The binder covers a largely helical surface of an Hsp70 family protein from Campylobacterales, where small alanine and glycine residues lie among glutamines, charged side chains and a methionine.

Target sequence: GLSDSEIEKMVKDAELHKEEDARKKEVIEARNQADSLAHQTQKSLDEHKTNLNENDANEIQNAINALKECVKNDNATKVELEDKTKLLAQAAQKLGEAMANKNNAEQPKKKDDDVIDAEVE

Starting nanobody: QVQLQQSGGGLVQAGGSLRLSCAASGRLSSNSAIGWFRQAPGKEREFVGGIVWRYGTTTYADSVRGRFTISRDDAKATVYLQMNSLKPEDTAVYYCATWDLAGGGSGGGFEFIWGQGTQVTVSS

In silico complex, binder last:
Amino acid sequence: GLSDSEIEKMVKDAELHKEEDARKKEVIEARNQADSLAHQTQKSLDEHKTNLNENDANEIQNAINALKECVKNDNATKVELEDKTKLLAQAAQKLGEAMANKNNAEQPKKKDDDVIDAEVE
Amino acid sequence: QVQLQQSGGGLVQAGGSLRLSCAASGRLSSNSAIGWFRQAPGKEREFVGGIVWRYGTTTYADSVRGRFTISRDDAKATVYLQMNSLKPEDTAVYYCATWDLAGGGSGGGFEFIWGQGTQVTVSS
Repeated sequence: GLSDSEIEKMVKDAELHKEEDARKKEVIEARNQADSLAHQTQKSLDEHKTNLNENDANEIQNAINALKECVKNDNATKVELEDKTKLLAQAAQKLGEAMANKNNAEQPKKKDDDVIDAEVE
Repeated sequence: QVQLQQSGGGLVQAGGSLRLSCAASGRLSSNSAIGWFRQAPGKEREFVGGIVWRYGTTTYADSVRGRFTISRDDAKATVYLQMNSLKPEDTAVYYCATWDLAGGGSGGGFEFIWGQGTQVTVSS
């Protein structure tokens, strides 16, 4: 049989393993959220850039770029990912104005043919 | 489905203050932006300011920066617009709206959900 101290160690090890898994999940979720926001914001920026002043468009583009770099960093922490995501989310709110304008907010334009050669790796 | 109920507004002298409320019923996504837009007669609707629910980060139009403040009450799912130093040019119908930043539409558009609007009139 196991001693009381051996049982206590096993319980502590299981608890630490559970905490590690939770932290890893949080980082994965933060990374996925960051990647999704960066991608969607880039799409919206490209579609609505002409309805934004240059400074706002640049601010949004810079925030996208910074977040994309953070996402590429395998060692990025949850805090780093969330900080960059927060800055992008803050900047991206101004896209709401362009999109809420009747000329742009009623429907996104769909192109019949937006086929540019897909990058095949 | 989210519905937005607005309250506040009214008539106030220039230099005065008003506080608008926007209560959300239903479930807000953590990636929702909740913001305020305004529309004066004969003008396009313009963004006033907003807050991202998950992060609490705020953004303001240049015309109101320093005078208007957005805050929230998480327990009531309510966003507030504190309007100080009001000017006659702030006269408009104010709408709150919510849209999901992360779920920005498969066609590249966002779906907006709008409150009913409230009149703010600033007399000189």

All structures and binding outcomes here are computed, so experiments might show something different. Numbering runs sequentially along each chain, not by an antibody scheme. Each step mutates the incumbent, the best binder so far, and its mutations are discarded unless the variant replaces it.

## Step 1

Problem: Suppose the binder acquires Asn31 to His, Gly50 to Gln and Phe110 to Val. Asn31 has no steady partner, Gly50 grazes target Gln93, and Phe110 rests on target Met99. Which way would binding move?

Solution: Sharply downward, the prediction says. No reliable pose emerges. Valine may cover methionine poorly, or glutamine may crowd position 50.

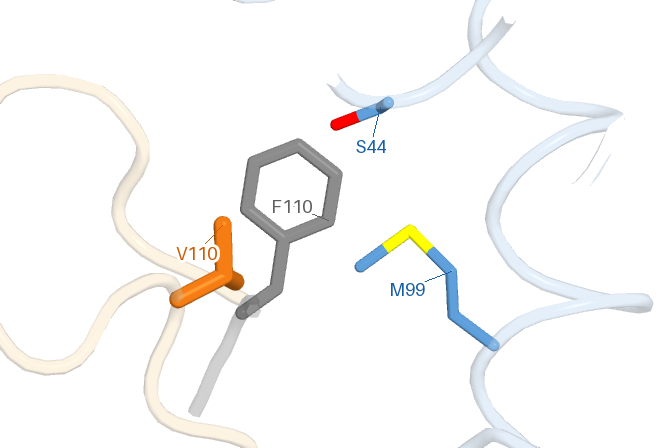
Phe110 to Val on the earlier pose, with the old side chain gray, the new one orange, and target Ser44 and Met99 blue. These views use one predicted model apiece and draw its polar contacts as dashes; the description keeps to bonds found in a majority of the models.

## Step 2

Problem: Rank Gly50 to Leu, Tyr55 to Trp and Phe110 to Tyr against the incumbent, whose Tyr55 lies against target Thr85, Lys86 and Ala89. Which binds more strongly?

Solution: The incumbent is predicted stronger. In a shifted pose, Leu50 meets target Ala89, Trp55 moves to target Gln33, and Tyr110 covers target Gly96 and Met99. Binder Phe37, Phe47 and Val52 lose contacts, suggesting that added bulk displaces the nanobody.

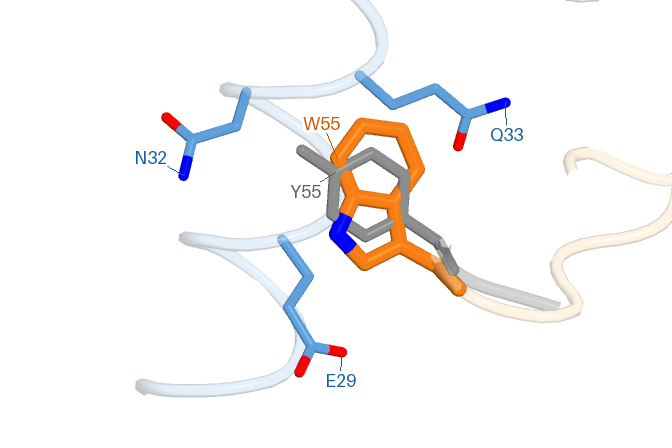
Tyr55 to Trp on the new pose, with target Glu29, Asn32 and Gln33.

## Step 3

Problem: Binder Val52, Tyr55 and Leu101 all touch target Ala89. Does a variant with Val52 to Leu, Tyr55 to Gln and Leu101 to Val lose affinity?

Solution: Yes, predicted affinity falls. The pose moves and Leu52 touches target Ala89 and Gln90, but Gln55 and Val101 hardly engage. Thinner packing is a plausible cause.

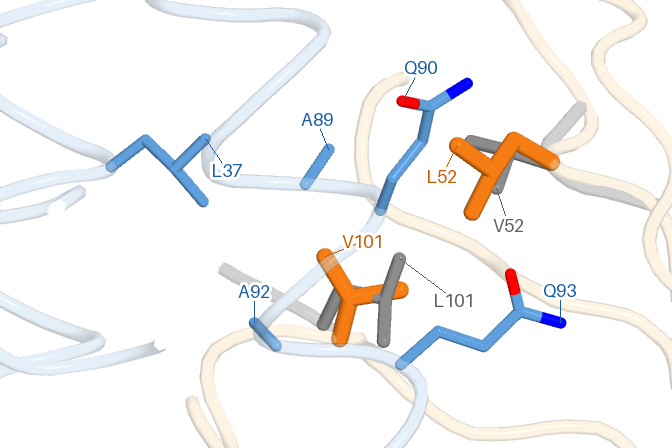
Val52 to Leu and Leu101 to Val on the new pose, with target Leu37, Ala89 and Gln90.

## Step 4

Problem: Binder Thr59 hydrogen-bonds to target Gln93 and the Gln90 backbone, while Gly50 and Gly108 only brush the target. May I ask whether Gly50 to Thr, Thr59 to Ile and Gly108 to Glu loosen the hold?

Solution: Yes, the modelled hold is greatly reduced, with no dependable pose. Isoleucine lacks threonine's hydroxyl, which may matter beside these glutamines.

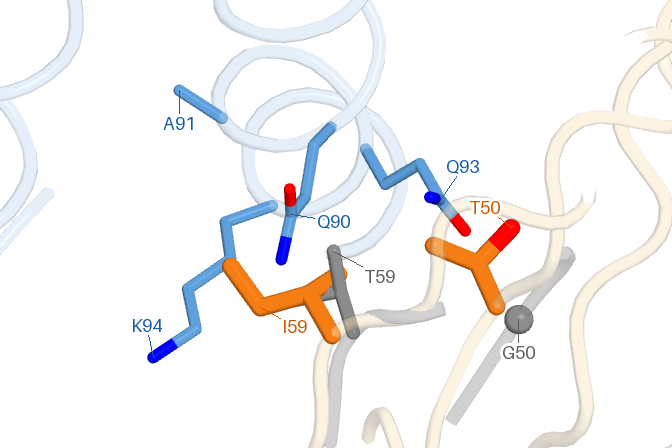
Thr59 to Ile and Gly50 to Thr on the earlier pose, with target Gln90 and Gln93.

## Step 5

Problem: In CDR3, Ser106 skims target Lys43, Gly107 has no steady contact, and Phe110 meets target Met99. Do Ser106 to Arg, Gly107 to Leu and Phe110 to Leu raise binding?

Solution: They don't; computed binding drops steeply. Placement is uncertain, but the loop may miss its aromatic ring or its flexible glycine.

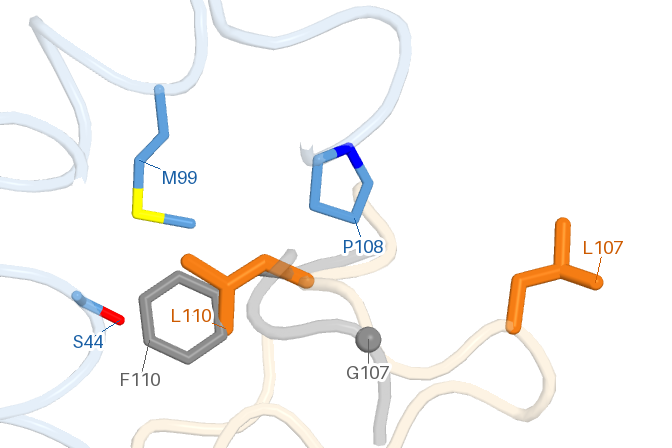
Phe110 to Leu and Gly107 to Leu on the earlier pose, with target Ser44, Met99 and Pro108.

## Step 6

Problem: Imagine Asn31 to Ser, Thr59 to Tyr and Gly107 to Tyr. Of these, only Thr59 holds the target steadily, at its Gln90 and Gln93. Where would binding go?

Solution: Downward, by prediction, and the pose is unresolved. Tyrosine may be too long to reproduce threonine's hydrogen bonding.

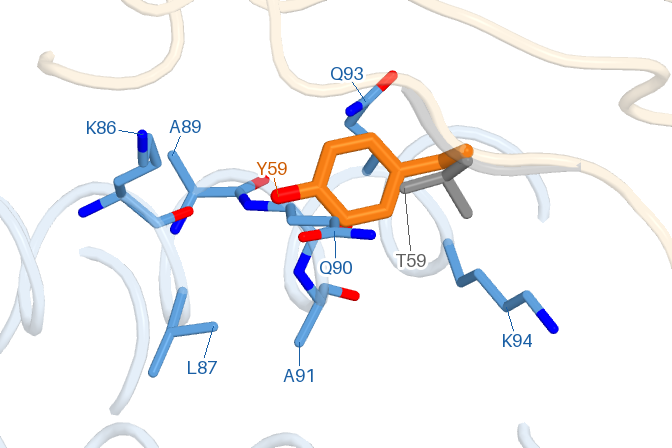
Thr59 to Tyr on the earlier pose, with target Gln90, Gln93 and Lys94.

## Step 7

Problem: Leu101 touches target Ala89, Gly103 grazes target Gln40, and Phe112 covers target Gly96, Met99 and Ala100. Which binds more strongly, the incumbent or a variant with Leu101 to Val, Gly103 to Pro and Phe112 to Arg?

Solution: The incumbent, by a wide predicted margin. The variant cannot be placed reliably. Arginine probably suits that nonpolar patch poorly, and proline may constrain the loop.

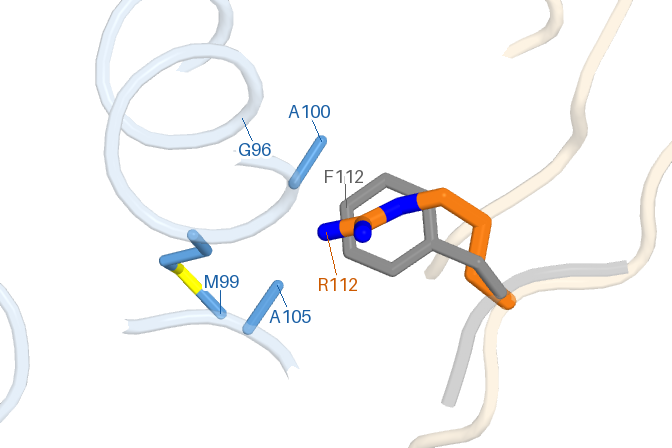
Phe112 to Arg on the earlier pose, with target Gly96, Met99 and Ala100.

## Step 8

Problem: Is affinity lost with Leu101 to His, Gly103 to Tyr and Gly107 to Leu? The leucine contacts target Ala89, while the glycines touch little.

Solution: Yes, a large loss is predicted, without a clear pose. Replacing glycines with bulky residues may distort CDR3.

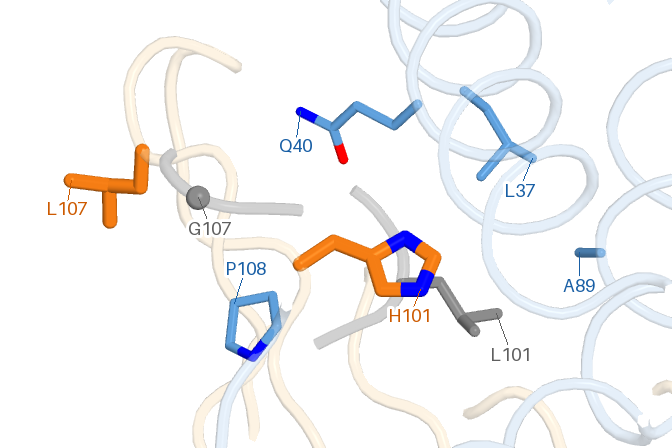
Leu101 to His and Gly107 to Leu on the earlier pose, with target Leu37, Ala89 and Pro108.

## Step 9

Problem: Might I ask whether Asn31 to Arg, Gly105 to Ser and Phe110 to Tyr weaken the hold? Only Phe110 has a steady partner, target Met99.

Solution: No, the predicted hold becomes far firmer, and this variant is now the incumbent. Arg31 hydrogen-bonds to target Ser36 and Gln40 and lies against target Leu37. Ser105 makes a backbone hydrogen bond with target Gln40, and Tyr110 spreads over target Ser44, His48, Leu95, Gly96 and Met99. Engaging this second helical stretch probably helps, though no mutation can be credited alone.

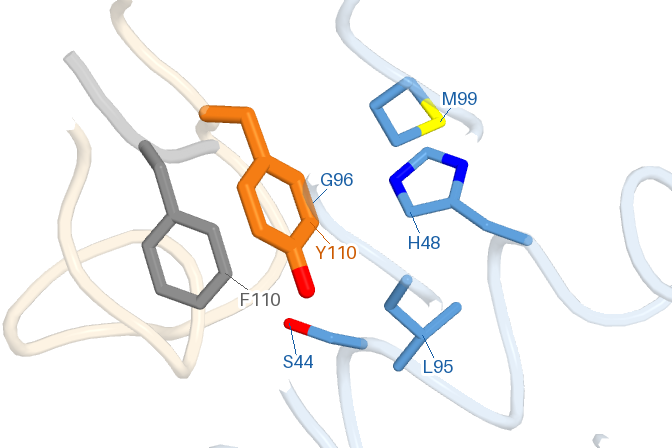
Phe110 to Tyr, with target Ser44, His48, Leu95, Gly96 and Met99.

## Step 10

Problem: Arg31 bonds to target Ser36 and Gln40, Thr58 now lacks a steady contact, and Gly108 makes backbone hydrogen bonds with target Ser44 and His48. Do Arg31 to Lys, Thr58 to Trp and Gly108 to Lys raise binding?

Solution: They don't; expected binding is much lower, and no pose is trustworthy. Lysine may fail to match arginine's hydrogen bonding, or obstruct the close approach that glycine allows.

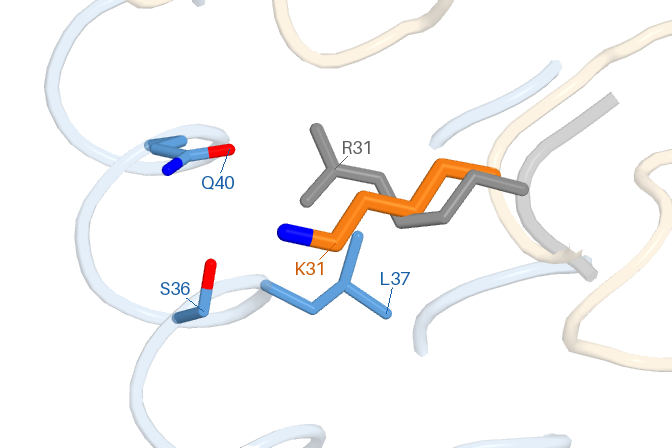
Arg31 to Lys on the earlier pose, with target Ser36, Leu37 and Gln40.

## Step 11

Problem: Ala33 brushes target Gln93, Thr57 rests on target Gln90, and Leu101 touches target Ala89 and Gln93. If the incumbent acquires Ala33 to Ser, Thr57 to Asn and Leu101 to Tyr, which way would binding move?

Solution: Upward, the prediction says, making this the incumbent. The pose adjusts: Ser33 hydrogen-bonds to target Gln93, Asn57 bonds to the backbone of target Lys86, and Tyr101 spans target Leu37 and Ala89. New polar bonds and a ring bridging the helices may share the credit.

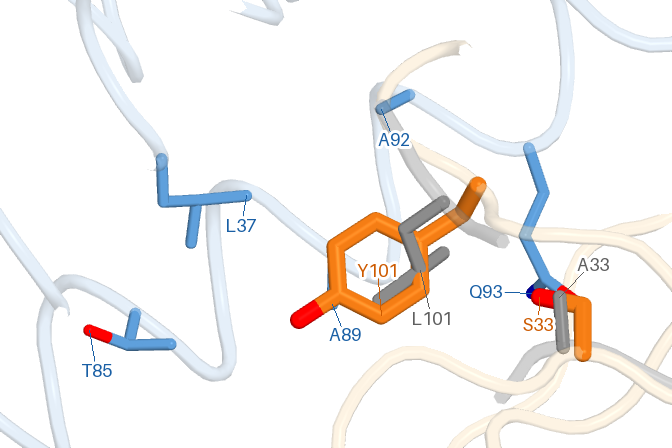
Leu101 to Tyr and Ala33 to Ser, with target Leu37, Ala89 and Gln93.

## Step 12

Problem: Ser33 bonds to target Gln93, Gly109 skims target Asn103, and Tyr110 now hydrogen-bonds to target Glu47, His48 and Asn103. How does a variant with Ser33 to Thr, Gly109 to Met and Tyr110 to Trp rank against the incumbent?

Solution: The incumbent is predicted to bind far more strongly. In an altered pose, Thr33 and Met109 scarcely engage, while Trp110 lies on target Leu95, Gly96 and Met99. The lost hydrogen bonds need not be the cause, since the larger side chains may simply fit poorly.

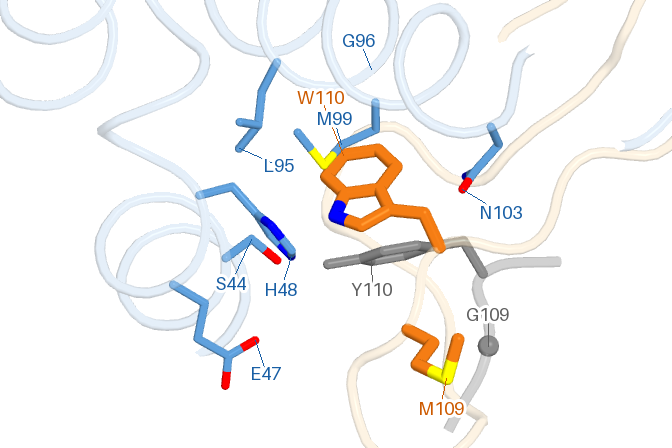
Tyr110 to Trp and Gly109 to Met, with target Glu47, His48, Met99 and Asn103.

## Step 13

Problem: Do Ser33 to Ala, Asn57 to Val and Tyr110 to Phe cost affinity? All three old side chains make hydrogen bonds, with partners including target Gln93, Lys86 and Glu47.

Solution: No, predicted affinity is about the same, and the incumbent stays. Ala33 hardly reaches target Gln93 and Phe110 has no steady contact, but Val57 meets target Ala89 and Gln90 and makes a backbone bond with target Gln93. Either valine compensates or the lost bonds contribute little.

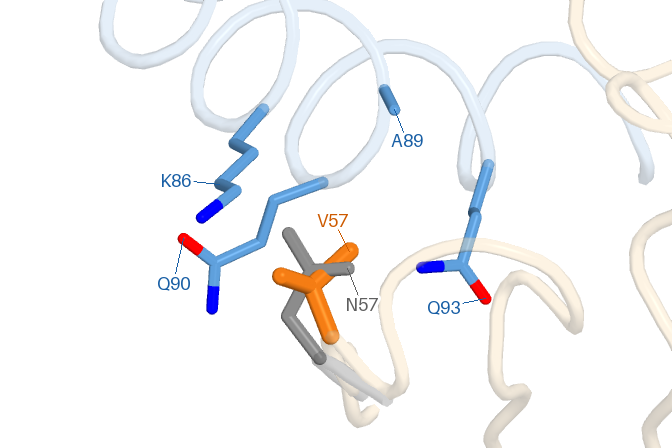
Asn57 to Val, with target Lys86, Ala89, Gln90 and Gln93.

## Step 14

Problem: Gly50 has a backbone bond with target Gln93, Tyr101 bridges target Leu37 and Ala89, and Tyr110 reaches target His48 and Met99. If I may ask, do Gly50 to Asp, Tyr101 to Gln and Tyr110 to Met reduce the hold?

Solution: Yes, the computed hold weakens greatly, leaving no credible pose. Losing both rings or burying a charge at position 50 could explain it.

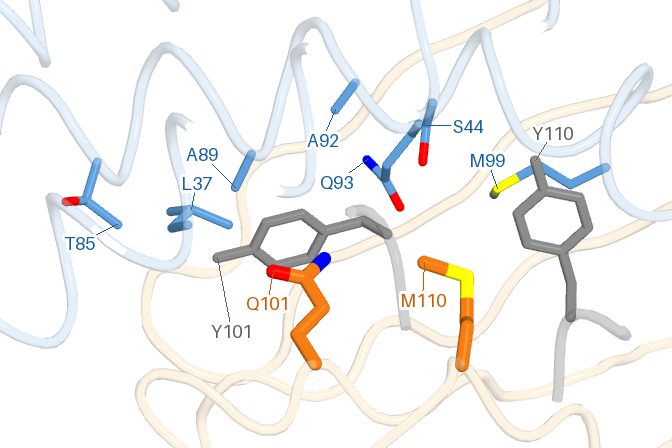
Tyr110 to Met and Tyr101 to Gln on the earlier pose, with target Leu37, Ala89 and Met99.

## Step 15

Problem: Tyr55 leans on target Thr85 and Lys86, Ala102 nestles against target Gln40, Thr41 and Ser44, and Gly109 grazes target Asn103. Do Tyr55 to Lys, Ala102 to Tyr and Gly109 to Ser raise binding?

Solution: They don't; predicted binding falls sharply, and placement is unclear. Tyrosine may overfill alanine's space, and target Lys86 may repel the new lysine.

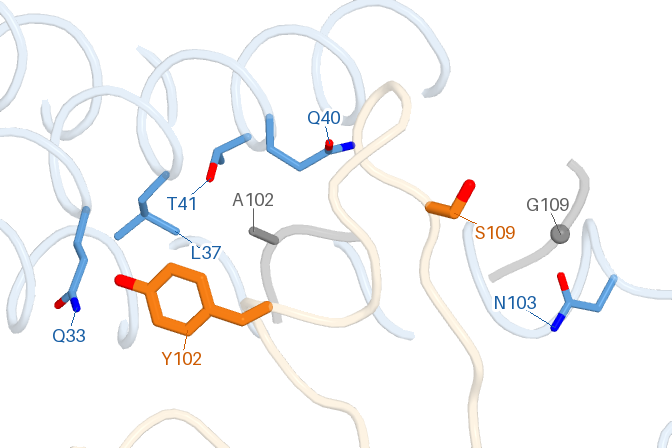
Ala102 to Tyr and Gly109 to Ser on the earlier pose, with target Gln40, Thr41 and Asn103.

## Step 16

Problem: Suppose Tyr55 to Arg, Ala102 to Tyr and Tyr110 to Asn replace residues touching target Lys86, Thr41 and Met99, respectively. Where would binding move?

Solution: Far downward, by prediction, with no convincing pose. Crowding at position 102 is again plausible, though the loss of two aromatic contacts could also be responsible.

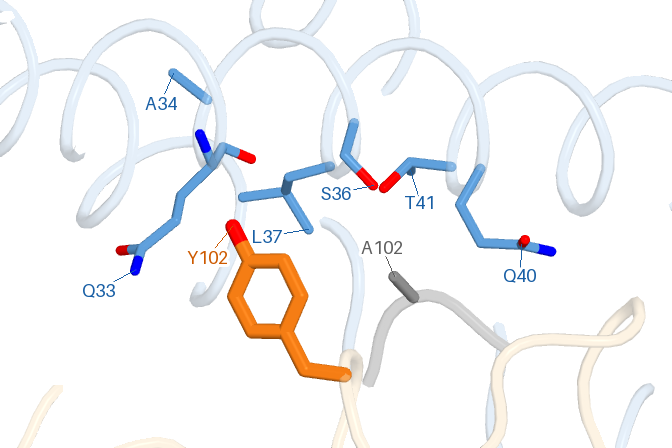
Ala102 to Tyr on the earlier pose, with target Leu37, Gln40 and Thr41.

## What the predictions favor

The best design overall comes from step 11: QVQLQQSGGGLVQAGGSLRLSCAASGRLSSRSSIGWFRQAPGKEREFVGGIVWRYGNTTYADSVRGRFTISRDDAKATVYLQMNSLKPEDTAVYYCATWDYAGGSSGGGYEFIWGQGTQVTVSS

It carries Arg31, Ser105 and Tyr110 from step 9, plus Ser33, Asn57 and Tyr101, and is predicted to bind far better than the start.

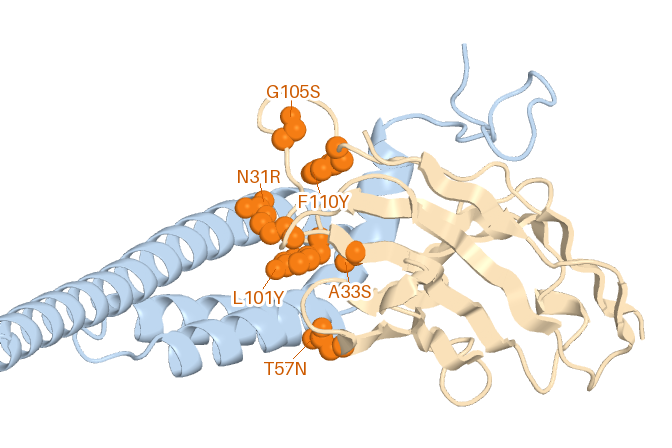
The final complex, with the target pale blue, the binder pale orange, and side chains that differ from the start as orange spheres.

The predictions favor small polar residues, such as binder Thr59 and Ser33, and close CDR2 backbone contact around target Gln90 and Gln93. They also favor aromatic cover: binder Phe37, Phe112 and Trp114 over the target's Gly96, Met99 and Ala100 patch, Tyr55 against target Thr85 and Lys86, and Tyr101 between target Leu37 and Ala89.

Binder position 110 suits tyrosine or phenylalanine, and the combination of Ala33, Val57 and Phe110 is tolerated. Arg31 and Ser105 arrive with the largest gain but lack steady contacts in the final pose, so their role is uncertain.

The predictions argue against enlarging binder Gly50 or Ala102, replacing Thr59, charging position 112, or loading the CDR3 glycines with bulk. Each of these cautions is inferred from mutations made in groups.